# Nanobody variants against a zinc finger Ogr/Delta-type domain-containing protein

The target was a zinc finger Ogr/Delta-type domain-containing protein from Sphingobacteriaceae.

Target sequence: MTYNIQPEFDCRACVKCGQRPVVEQVKKLYKIKCLNKDCNNAVGGTILNFLKWNELNKPRENTNRKEDNDAIKRTA

Starting nanobody, numbered sequentially along the chain: QVQLVESGGGLVQAGGSLTLSCVASGRTSSLIFVGWFRQAPGKEREFVAAIIIVINIINYADSVKGRFTISRDDAKNTVYLQMNSLKPEETAVYYCAAALPLGSPDSEEYVDYWGQGTQVTVSS

A model of the two together, with the target as the first chain:
């Protein structure tokens, strides 16, 4: 089953197309996903992991090369 | 921060009905779910029912399906548990529970906020 995320809930849009994600449930598994099949963008598991969804959908332009914690390891 | 306060517990005969209330205060718009767990003496706390707020659906434990109804009143920040056809084994402290964005709607492992609990006693 597919459910709309309530409009007041703060989560990032799909980084690829900018549309708000939906939640798909199959038995006890949950998937936060983009409805645009061309994006092929989803986070799934046994929990509603909006933290992981937001992490994977950070704005793409924000590629900081600071020396704080991950600048060297963010190579292609 | 979110605070949860339960009310409505008490003594009821088997087959009777009772309505529990949970009033939430604070930043409730970020919650994944609000729901109910219960703990009988000497037993582990178990899931009863929850509203998965983020997608506006409801989950029930199999043992209460068809007898219990969870609902909410957003204007009052209140979640209700209507309990019908109560059984003596449902005697327990009932806890209101809520979770932030990393939660499972049927597992206390991801509960971020608990109420103090309200006692429900079902006599034979």
């Amino acid at each position: 089953m597919t459910y709309n995320i309530q409009p007041e809930f703060d989560c990032r849009a799909c980084v690829k197309c900018g549309q708000r994600p939906v939640v798909e449930q199959v038995k006890k598994l949950y998937k936060i996903k983009c409805l645009n099949k061309d994006c092929n963008n989803a986070v799934g598991g046994t929990i509603l992991n909006f933290l992981k969804w937001n992490e994977l959908n950070k704005p793409r332009e924000n590629t900081n090369r600071k020396e704080d914690n991950d600048a060297i390891k963010r190579t292609a | 921060q979110v605070q949860l306060v339960e009310s409505g517990g008490g003594l009821v005969q088997a087959g009777g009905s009772l309505t529990l209330s949970c009033v939430a205060s604070g930043r409730t718009s970020s919650l994944i779910f609000v729901g109910w767990f219960r703990q009988a003496p000497g037993k582990e706390r178990e899931f009863v029912a929850a509203i998965i707020i983020v997608i506006n659906i409801i989950n029930y434990a199999d043992s209460v399906k068809g007898r219990f109804t969870i609902s909410r009143d957003d204007a009052k920040n209140t979640v209700y548990l209507q309990m019908n056809s109560l059984k003596p084994e449902e005697t327990a402290v009932y806890y209101c529970a809520a979770a932030l964005p990393l939660g499972s709607p049927d597992s206390e492992e991801y509960v971020d906020y608990w109420g103090q609990g309200t006692q429900v006693t079902v006599s034979s």

Every structure here, and every verdict on whether binding rose, fell or held steady, came from computation rather than measurement.

## 1. Pro105 to His

In the model, changing Pro105 to His in the binder's CDR3 appeared to leave it no better or worse at binding the target. The proline ring had rested against the target's Tyr30, while the more polar histidine found no steady partner. That contact seemed dispensable, and the starting sequence remained the working design.

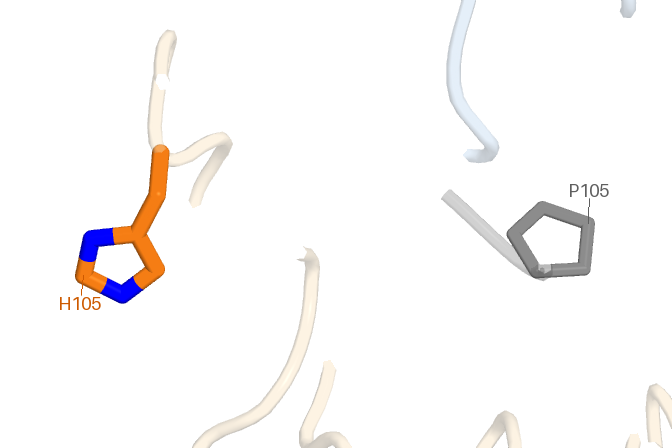
Pro105 to His, with the old binder laid onto the new pose, the old side chain gray and the new one orange; target residues, blue in these close-ups, are too distant to be drawn here. Throughout, dashed lines are the polar contacts of just the one model drawn; the description keeps to bonds found in a majority of the models.

## 2. Tyr110 to Trp

Changing Tyr110 to Trp, further along CDR3, made predicted binding no different. Either aromatic side chain lay against the target's Ile47, and the larger ring system reached nothing new. We kept the tyrosine.

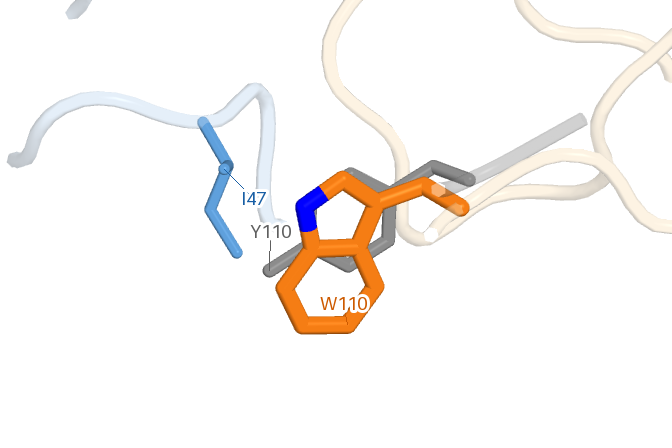
Tyr110 to Trp, beside the target's Ile47.

## 3. Pro101 to Leu

Pro101 to Leu, also in CDR3, was flagged as a possible gain in predicted affinity. The proline had leaned on the target's Phe50. Leucine formed a backbone hydrogen bond with that residue and met the target's Leu51. Elsewhere, the binder's Val54 picked up the target's Ile5, while its Asn56 lost the target's Gln6.

Why might this have helped? Proline has no backbone NH and restricts the chain, so leucine may have freed the loop while offering a longer hydrophobic side chain. Leu101 joined the working design.

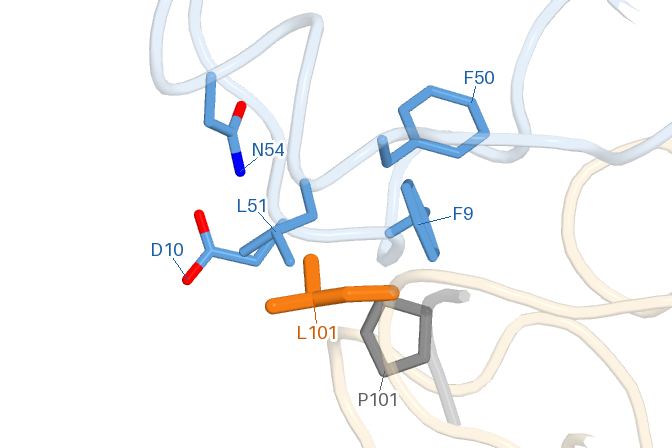
Pro101 to Leu, with the target's Phe9, Asp10, Phe50, Leu51 and Asn54.

## 4. Ile53 to Leu

With Ile53 to Leu in CDR2, the nanobody was predicted to be a better binder than the working design. Both residues only grazed the target's Gln6, so the site's own contacts did not explain the gain.

The differences lay elsewhere. The binder's Asn56 regained the target's Gln6, Leu101 reached the target's Ile47, and Leu102 traded Ile47 for a backbone hydrogen bond with the target's Leu48. Moving the side chain's branch point perhaps let the loops settle differently. We carried Leu53 forward.

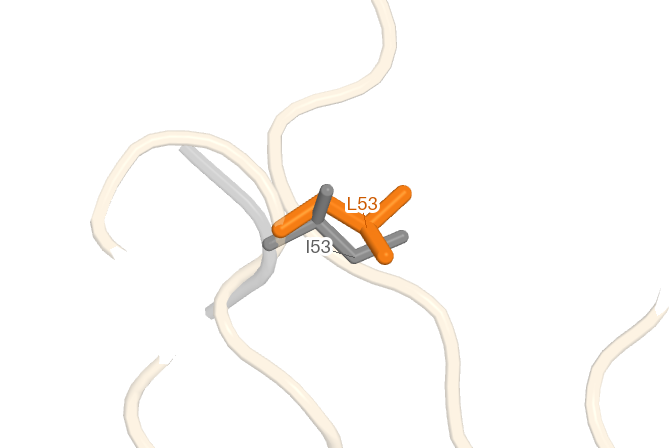
Ile53 to Leu, with no target residue near enough to be drawn.

## 5. Leu102 to Tyr

Leu102 to Tyr in CDR3 appeared to leave modelled binding about where it was. Leucine had touched the target's Tyr30 and Leu48, bonding to the latter's backbone. The pose shifted, and tyrosine lay against the target's Ile47, Asn49 and Leu51 instead.

The binder's Leu101 and Gly103 gained backbone bonds to the target's Phe50 and Leu48, respectively. The losses included binder Ser29's backbone bond to target Asp10 and binder Arg72's salt bridge to target Glu8. The exchange apparently evened out, and Leu102 stayed.

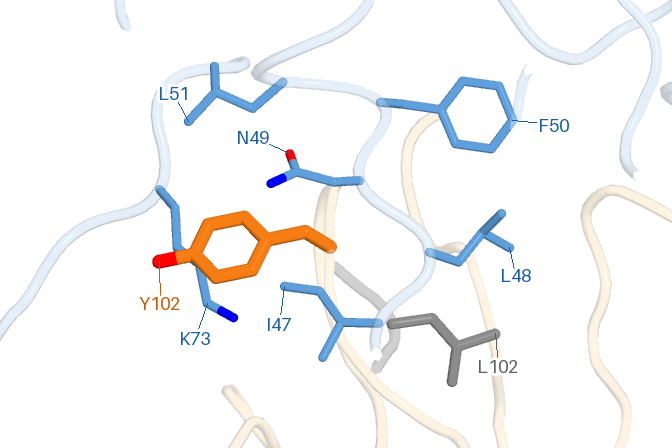
Leu102 to Tyr, with the old binder laid onto the new pose, near the target's Ile47, Leu48, Asn49, Phe50, Leu51 and Lys73.

## 6. Val54 to Ile

Val54 to Ile in CDR2 made predicted binding far weaker. Valine had nestled among the target's Ile5, Phe9 and Phe50, with a backbone hydrogen bond to Gln6. Isoleucine kept that bond and the phenylalanines but lost Ile5, and the pose moved.

Despite some new contacts elsewhere, the binder's Ile32, Asn56 and Arg72 parted from the target's Leu48, Gln6 and Glu8, respectively. Isoleucine is only a methylene larger, which suggested a hydrophobic site with very little spare room. We kept Val54.

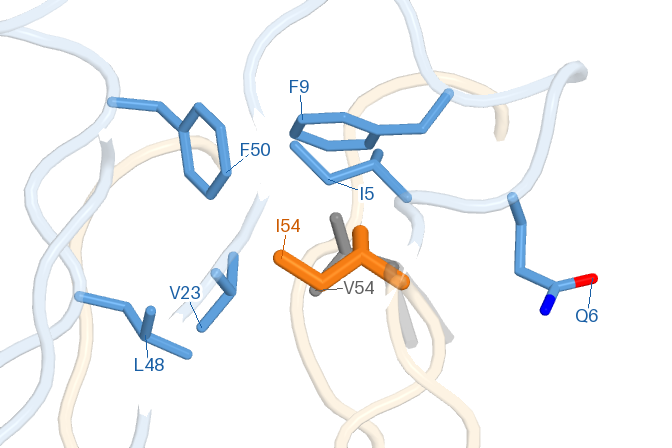
Val54 to Ile, among the target's Ile5, Gln6, Phe9, Val23, Leu48 and Phe50.

## 7. Ser30 to Trp

Ser30 to Trp in CDR1 came up as a substitution with little predicted effect on affinity. Serine had only brushed the target's Phe9 and Asp10, whereas tryptophan pressed against Asp10 and hydrogen-bonded to it. A bond to an exposed carboxylate must compete with water, which may be why it brought no clear benefit. The working design was unchanged.

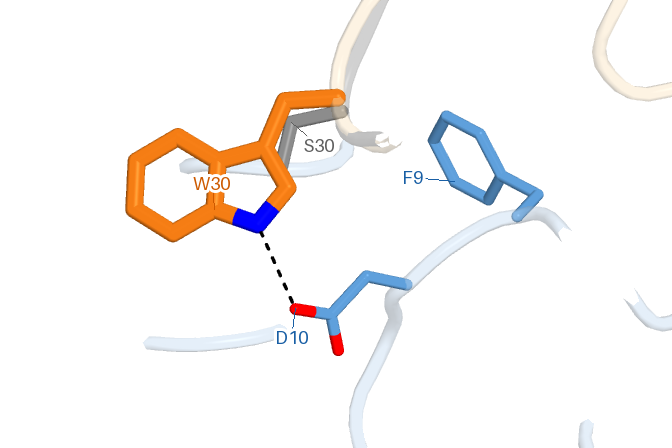
Ser30 to Trp, next to the target's Phe9 and Asp10.

## 8. Leu101 to Ile

With Leu101 to Ile in CDR3, the model pointed to a poorer binder than the working design. Leucine by now spanned the target's Ile47, Asn49 and Leu51, but isoleucine held only Asn49. The binder also lost the hydrogen bonds from Ser29 to target Asp10 and from Gly103 to target Tyr30.

Like proline, isoleucine carries its bulk close to the backbone, so leucine's more distant branch probably suited this surface better than either. Leu101 stayed.

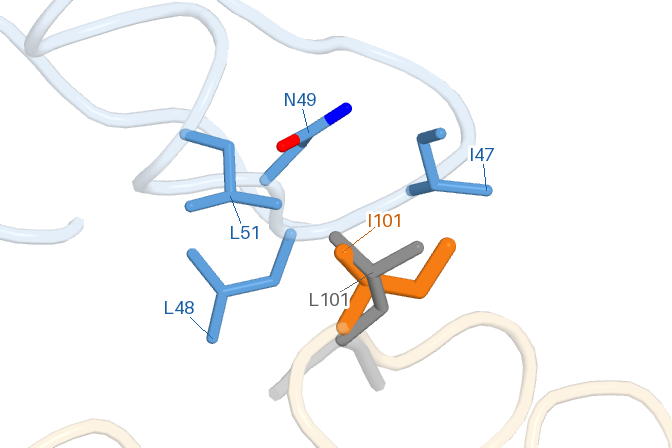
Leu101 to Ile, facing the target's Ile47, Leu48, Asn49 and Leu51.

## 9. Gly103 to Tyr

In the model, Gly103 to Tyr in CDR3 seemed to leave binding neither better nor worse. Glycine's backbone had hydrogen-bonded to the target's Tyr30. The new tyrosine lay against the target's Tyr30 and Leu48 and bonded to the Leu48 backbone.

Neighboring CDR3 residues gained contacts on balance, but the binder's Ser29 and Arg72 let go of the target's Asp10 and Glu8. Gains in one region may have paid for losses in another, and we kept the glycine.

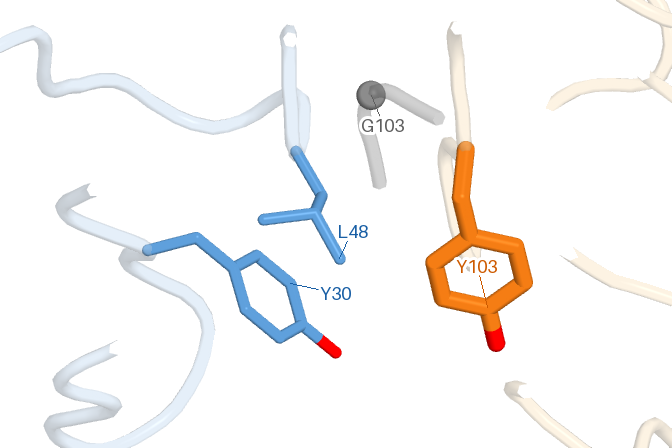
Gly103 to Tyr, with the old binder laid onto the new pose, beside the target's Tyr30 and Leu48.

## 10. Asn56 to Asp

Asn56 to Asp in CDR2 made no real difference to computed binding. These similarly shaped side chains both rested on the target's Gln6, and the added negative charge found no salt-bridge partner. Asn56 was retained.

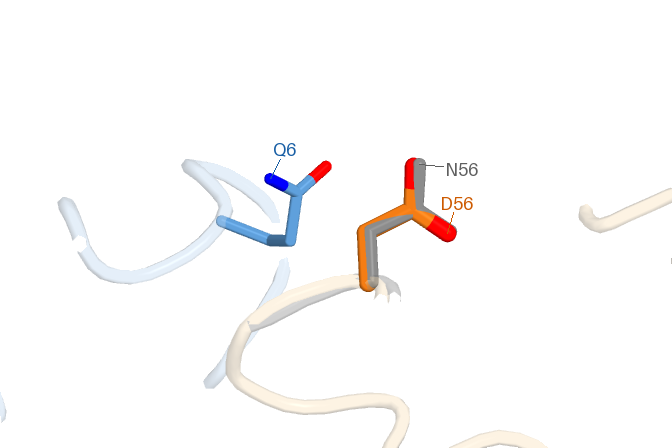
Asn56 to Asp, against the target's Gln6.

## 11. Val54 to Asp

Val54 to Asp in CDR2 was flagged for a large predicted loss of affinity. The model could not place this variant on the target with any confidence, so we had no new contacts to read. Valine had sat among the target's Ile5, Phe9 and Phe50, where a carboxylate would presumably shed water with little compensation. Together with the isoleucine result, this suggested that both size and hydrophobicity mattered. Val54 stayed.

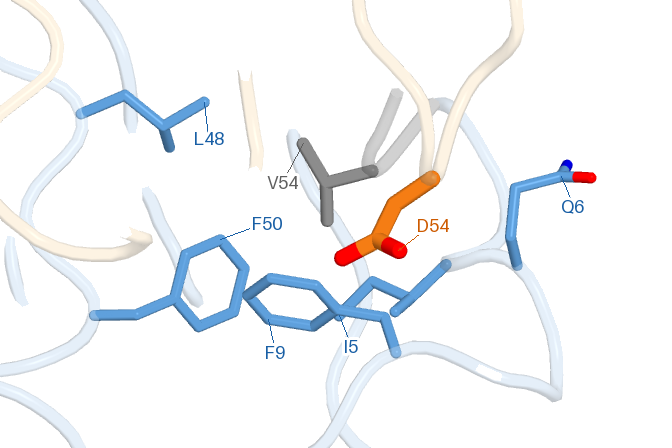
Val54 to Asp, with the variant laid onto the earlier design's pose, among the target's Ile5, Gln6, Phe9, Leu48 and Phe50.

## 12. Ile32 to Ala

With Ile32 to Ala in CDR1, the nanobody was expected to be a far poorer binder than the working design. Isoleucine had reached the target's Phe9, Leu48 and Phe50, while alanine reached only Phe9. The binder's Ser29 and Arg72 also lost their links to the target's Asp10 and Glu8.

New contacts from the binder's Leu101 and Leu102 did not make up the difference. A lone methyl group probably left this hydrophobic patch underfilled, and we did not take the substitution.

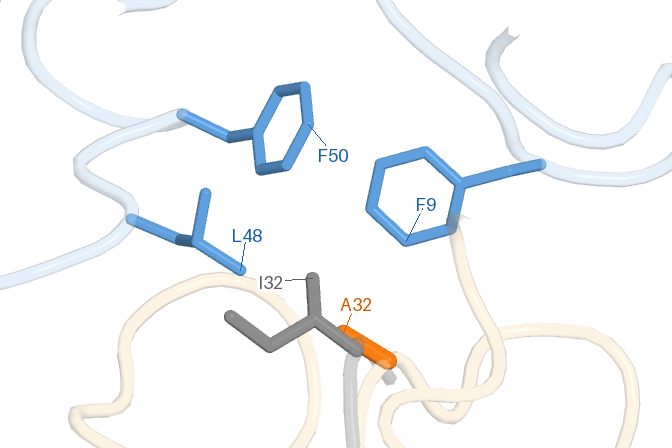
Ile32 to Ala, facing the target's Phe9, Leu48 and Phe50.

## 13. Leu100 to Asn

Leu100 to Asn in CDR3 appeared to leave the modelled binder about as good as before. Leucine had merely skimmed the target's Leu48, and asparagine made no lasting contact. The binder's Leu101 and Leu102 reshuffled their partners along the target's Ile47 to Phe50 stretch. Position 100 seemed peripheral enough to tolerate a polar residue, and the leucine remained.

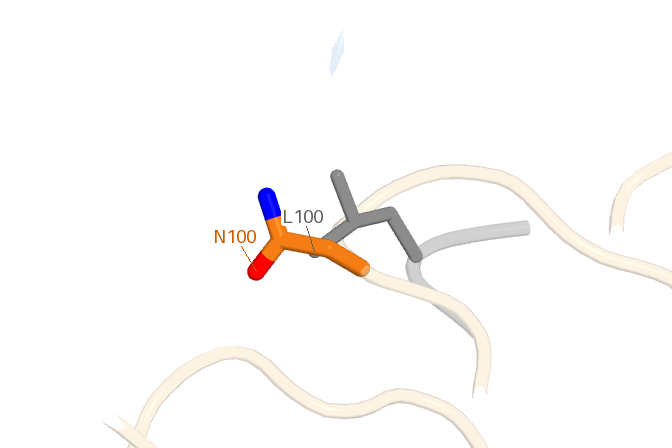
Leu100 to Asn, with no target residue close enough to appear.

## 14. Ser29 to Asp

Ser29 to Asp in CDR1 weakened predicted binding. Serine had shared a backbone hydrogen bond with the target's Asp10, whereas aspartate only grazed the target's Phe9. The binder's Arg72 lost its salt bridge to target Glu8, and Gly103 lost its bond to target Tyr30, although other binder residues moved against that tyrosine.

Similar losses had been tolerated in other variants, so the likelier culprit was repulsion from the target's acidic Glu8 and Asp10. We kept Ser29.

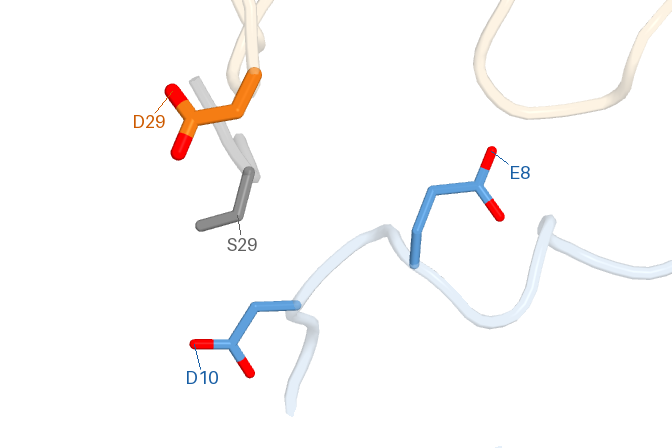
Ser29 to Asp, near the target's Glu8 and Asp10.

## 15. Ser30 to Met

Ser30 to Met in CDR1 was marked as a possible improvement in computed affinity. Like serine, methionine lightly touched the target's Phe9 and Asp10, and it also brushed the target's Leu51 and Asn54. A flexible chain might follow this surface better than tryptophan's rigid rings, but such faint contacts did not really account for the gain. Met30 entered the working design.

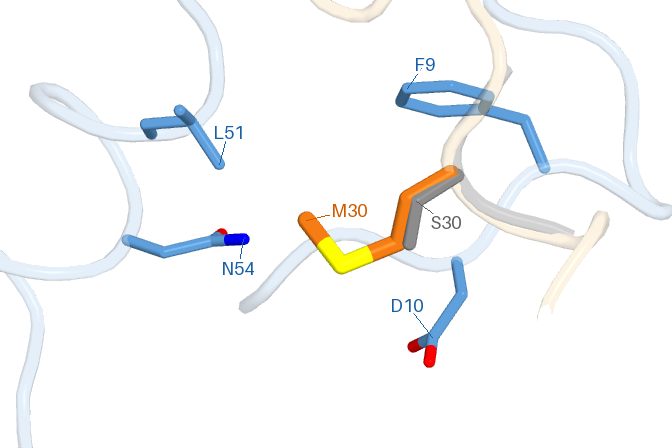
Ser30 to Met, with the target's Phe9, Asp10, Leu51 and Asn54.

## 16. Ile32 to Val

Ile32 to Val in CDR1 gave what was predicted to be a better binder than the working design. Valine gave up the target's Phe50 but kept Phe9 and Leu48.

Alanine, remember, had lost Leu48 as well and fared far worse. Valine may have been large enough to bridge Phe9 and Leu48 while fitting more comfortably than isoleucine, though the contacts alone did not show why it came out ahead. We carried Val32 forward.

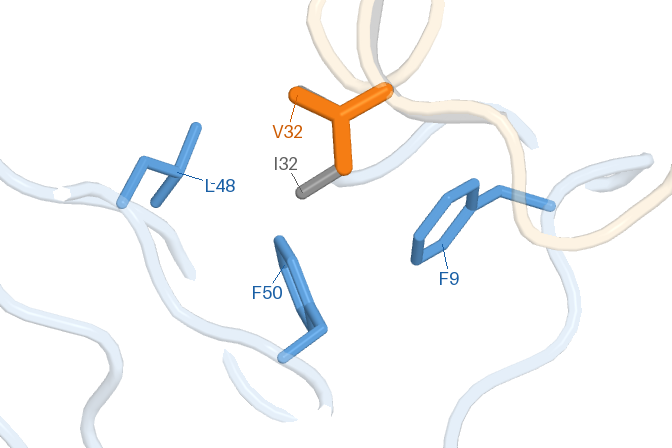
Ile32 to Val, with the old binder laid onto the new pose, facing the target's Phe9, Leu48 and Phe50.

## 17. Ile57 to Val

In the model, Ile57 to Val in CDR2 appeared neither to help nor to hurt binding. Both side chains lay against the target's Tyr3, so isoleucine's extra carbon seemed to contribute little. Ile57 remained in place.

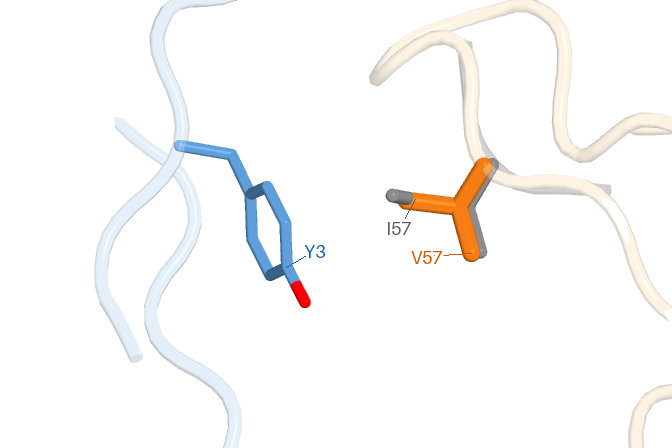
Ile57 to Val, beside the target's Tyr3.

## 18. Gly103 to Arg

Gly103 to Arg in CDR3 left predicted binding essentially the same. Arginine preserved the backbone hydrogen bond to the target's Tyr30, added a hydrogen bond to its Thr46 and touched its Ile47. Meanwhile, the binder's Leu102 lost its packing against the target's Leu48. As with tyrosine, a large side chain seemed to exchange contacts without net benefit, and Gly103 stayed.

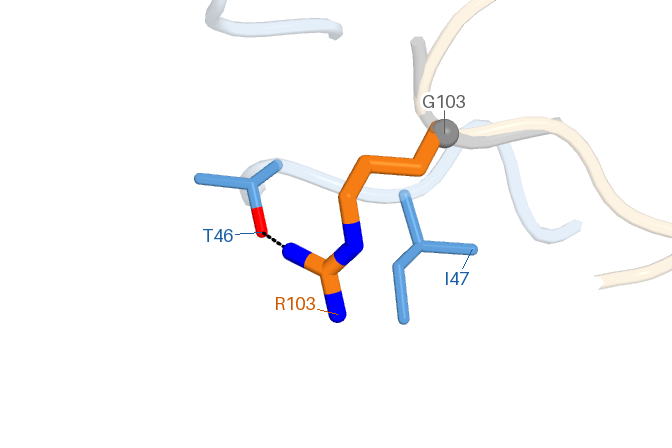
Gly103 to Arg, near the target's Thr46 and Ile47.

## The final design and what the target wants

The best design combined Pro101 to Leu, Ile53 to Leu, Ser30 to Met and Ile32 to Val. It was predicted to bind far better than the starting nanobody, with a confidently modelled interface.

Final sequence: QVQLVESGGGLVQAGGSLTLSCVASGRTSMLVFVGWFRQAPGKEREFVAAIILVINIINYADSVKGRFTISRDDAKNTVYLQMNSLKPEETAVYYCAAALLLGSPDSEEYVDYWGQGTQVTVSS

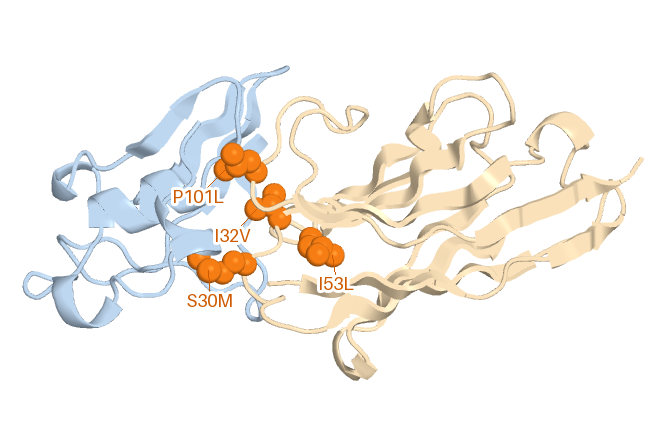
The whole final complex, with the target pale blue, the binder pale orange and the side chains that differ from the start as orange spheres.

Above all, the predictions favored closely fitted hydrophobic side chains around the target's Ile5, Phe9, Leu48 and Phe50. Valine did best at binder positions 54 and 32. Leucine was preferred at 101, against the target's Asn49 and Leu51, and also at 53, as was methionine at 30, though the reasons for those last two were less clear.

Around this core, the final model had backbone hydrogen bonds from the binder's Ser29, Val54 and Leu102 to the target's Asp10, Gln6 and Leu48, respectively. The binder's Ile55 and Ile57 covered the target's Tyr3. Salt bridges joined the binder's Arg27, Arg72 and Asp112 to the target's Asp70, Glu8 and Arg74, though none of these binder residues was varied.

The predictions argued against extra bulk or negative charge at binder position 54, a side chain as small as alanine at 32, proline or isoleucine at 101, and an acidic residue at 29. The substitutions tried at 56, 57, 100, 102, 103, 105 and 110 changed little. Overall, the models favored the right size and shape at the hydrophobic center over additional contacts around it.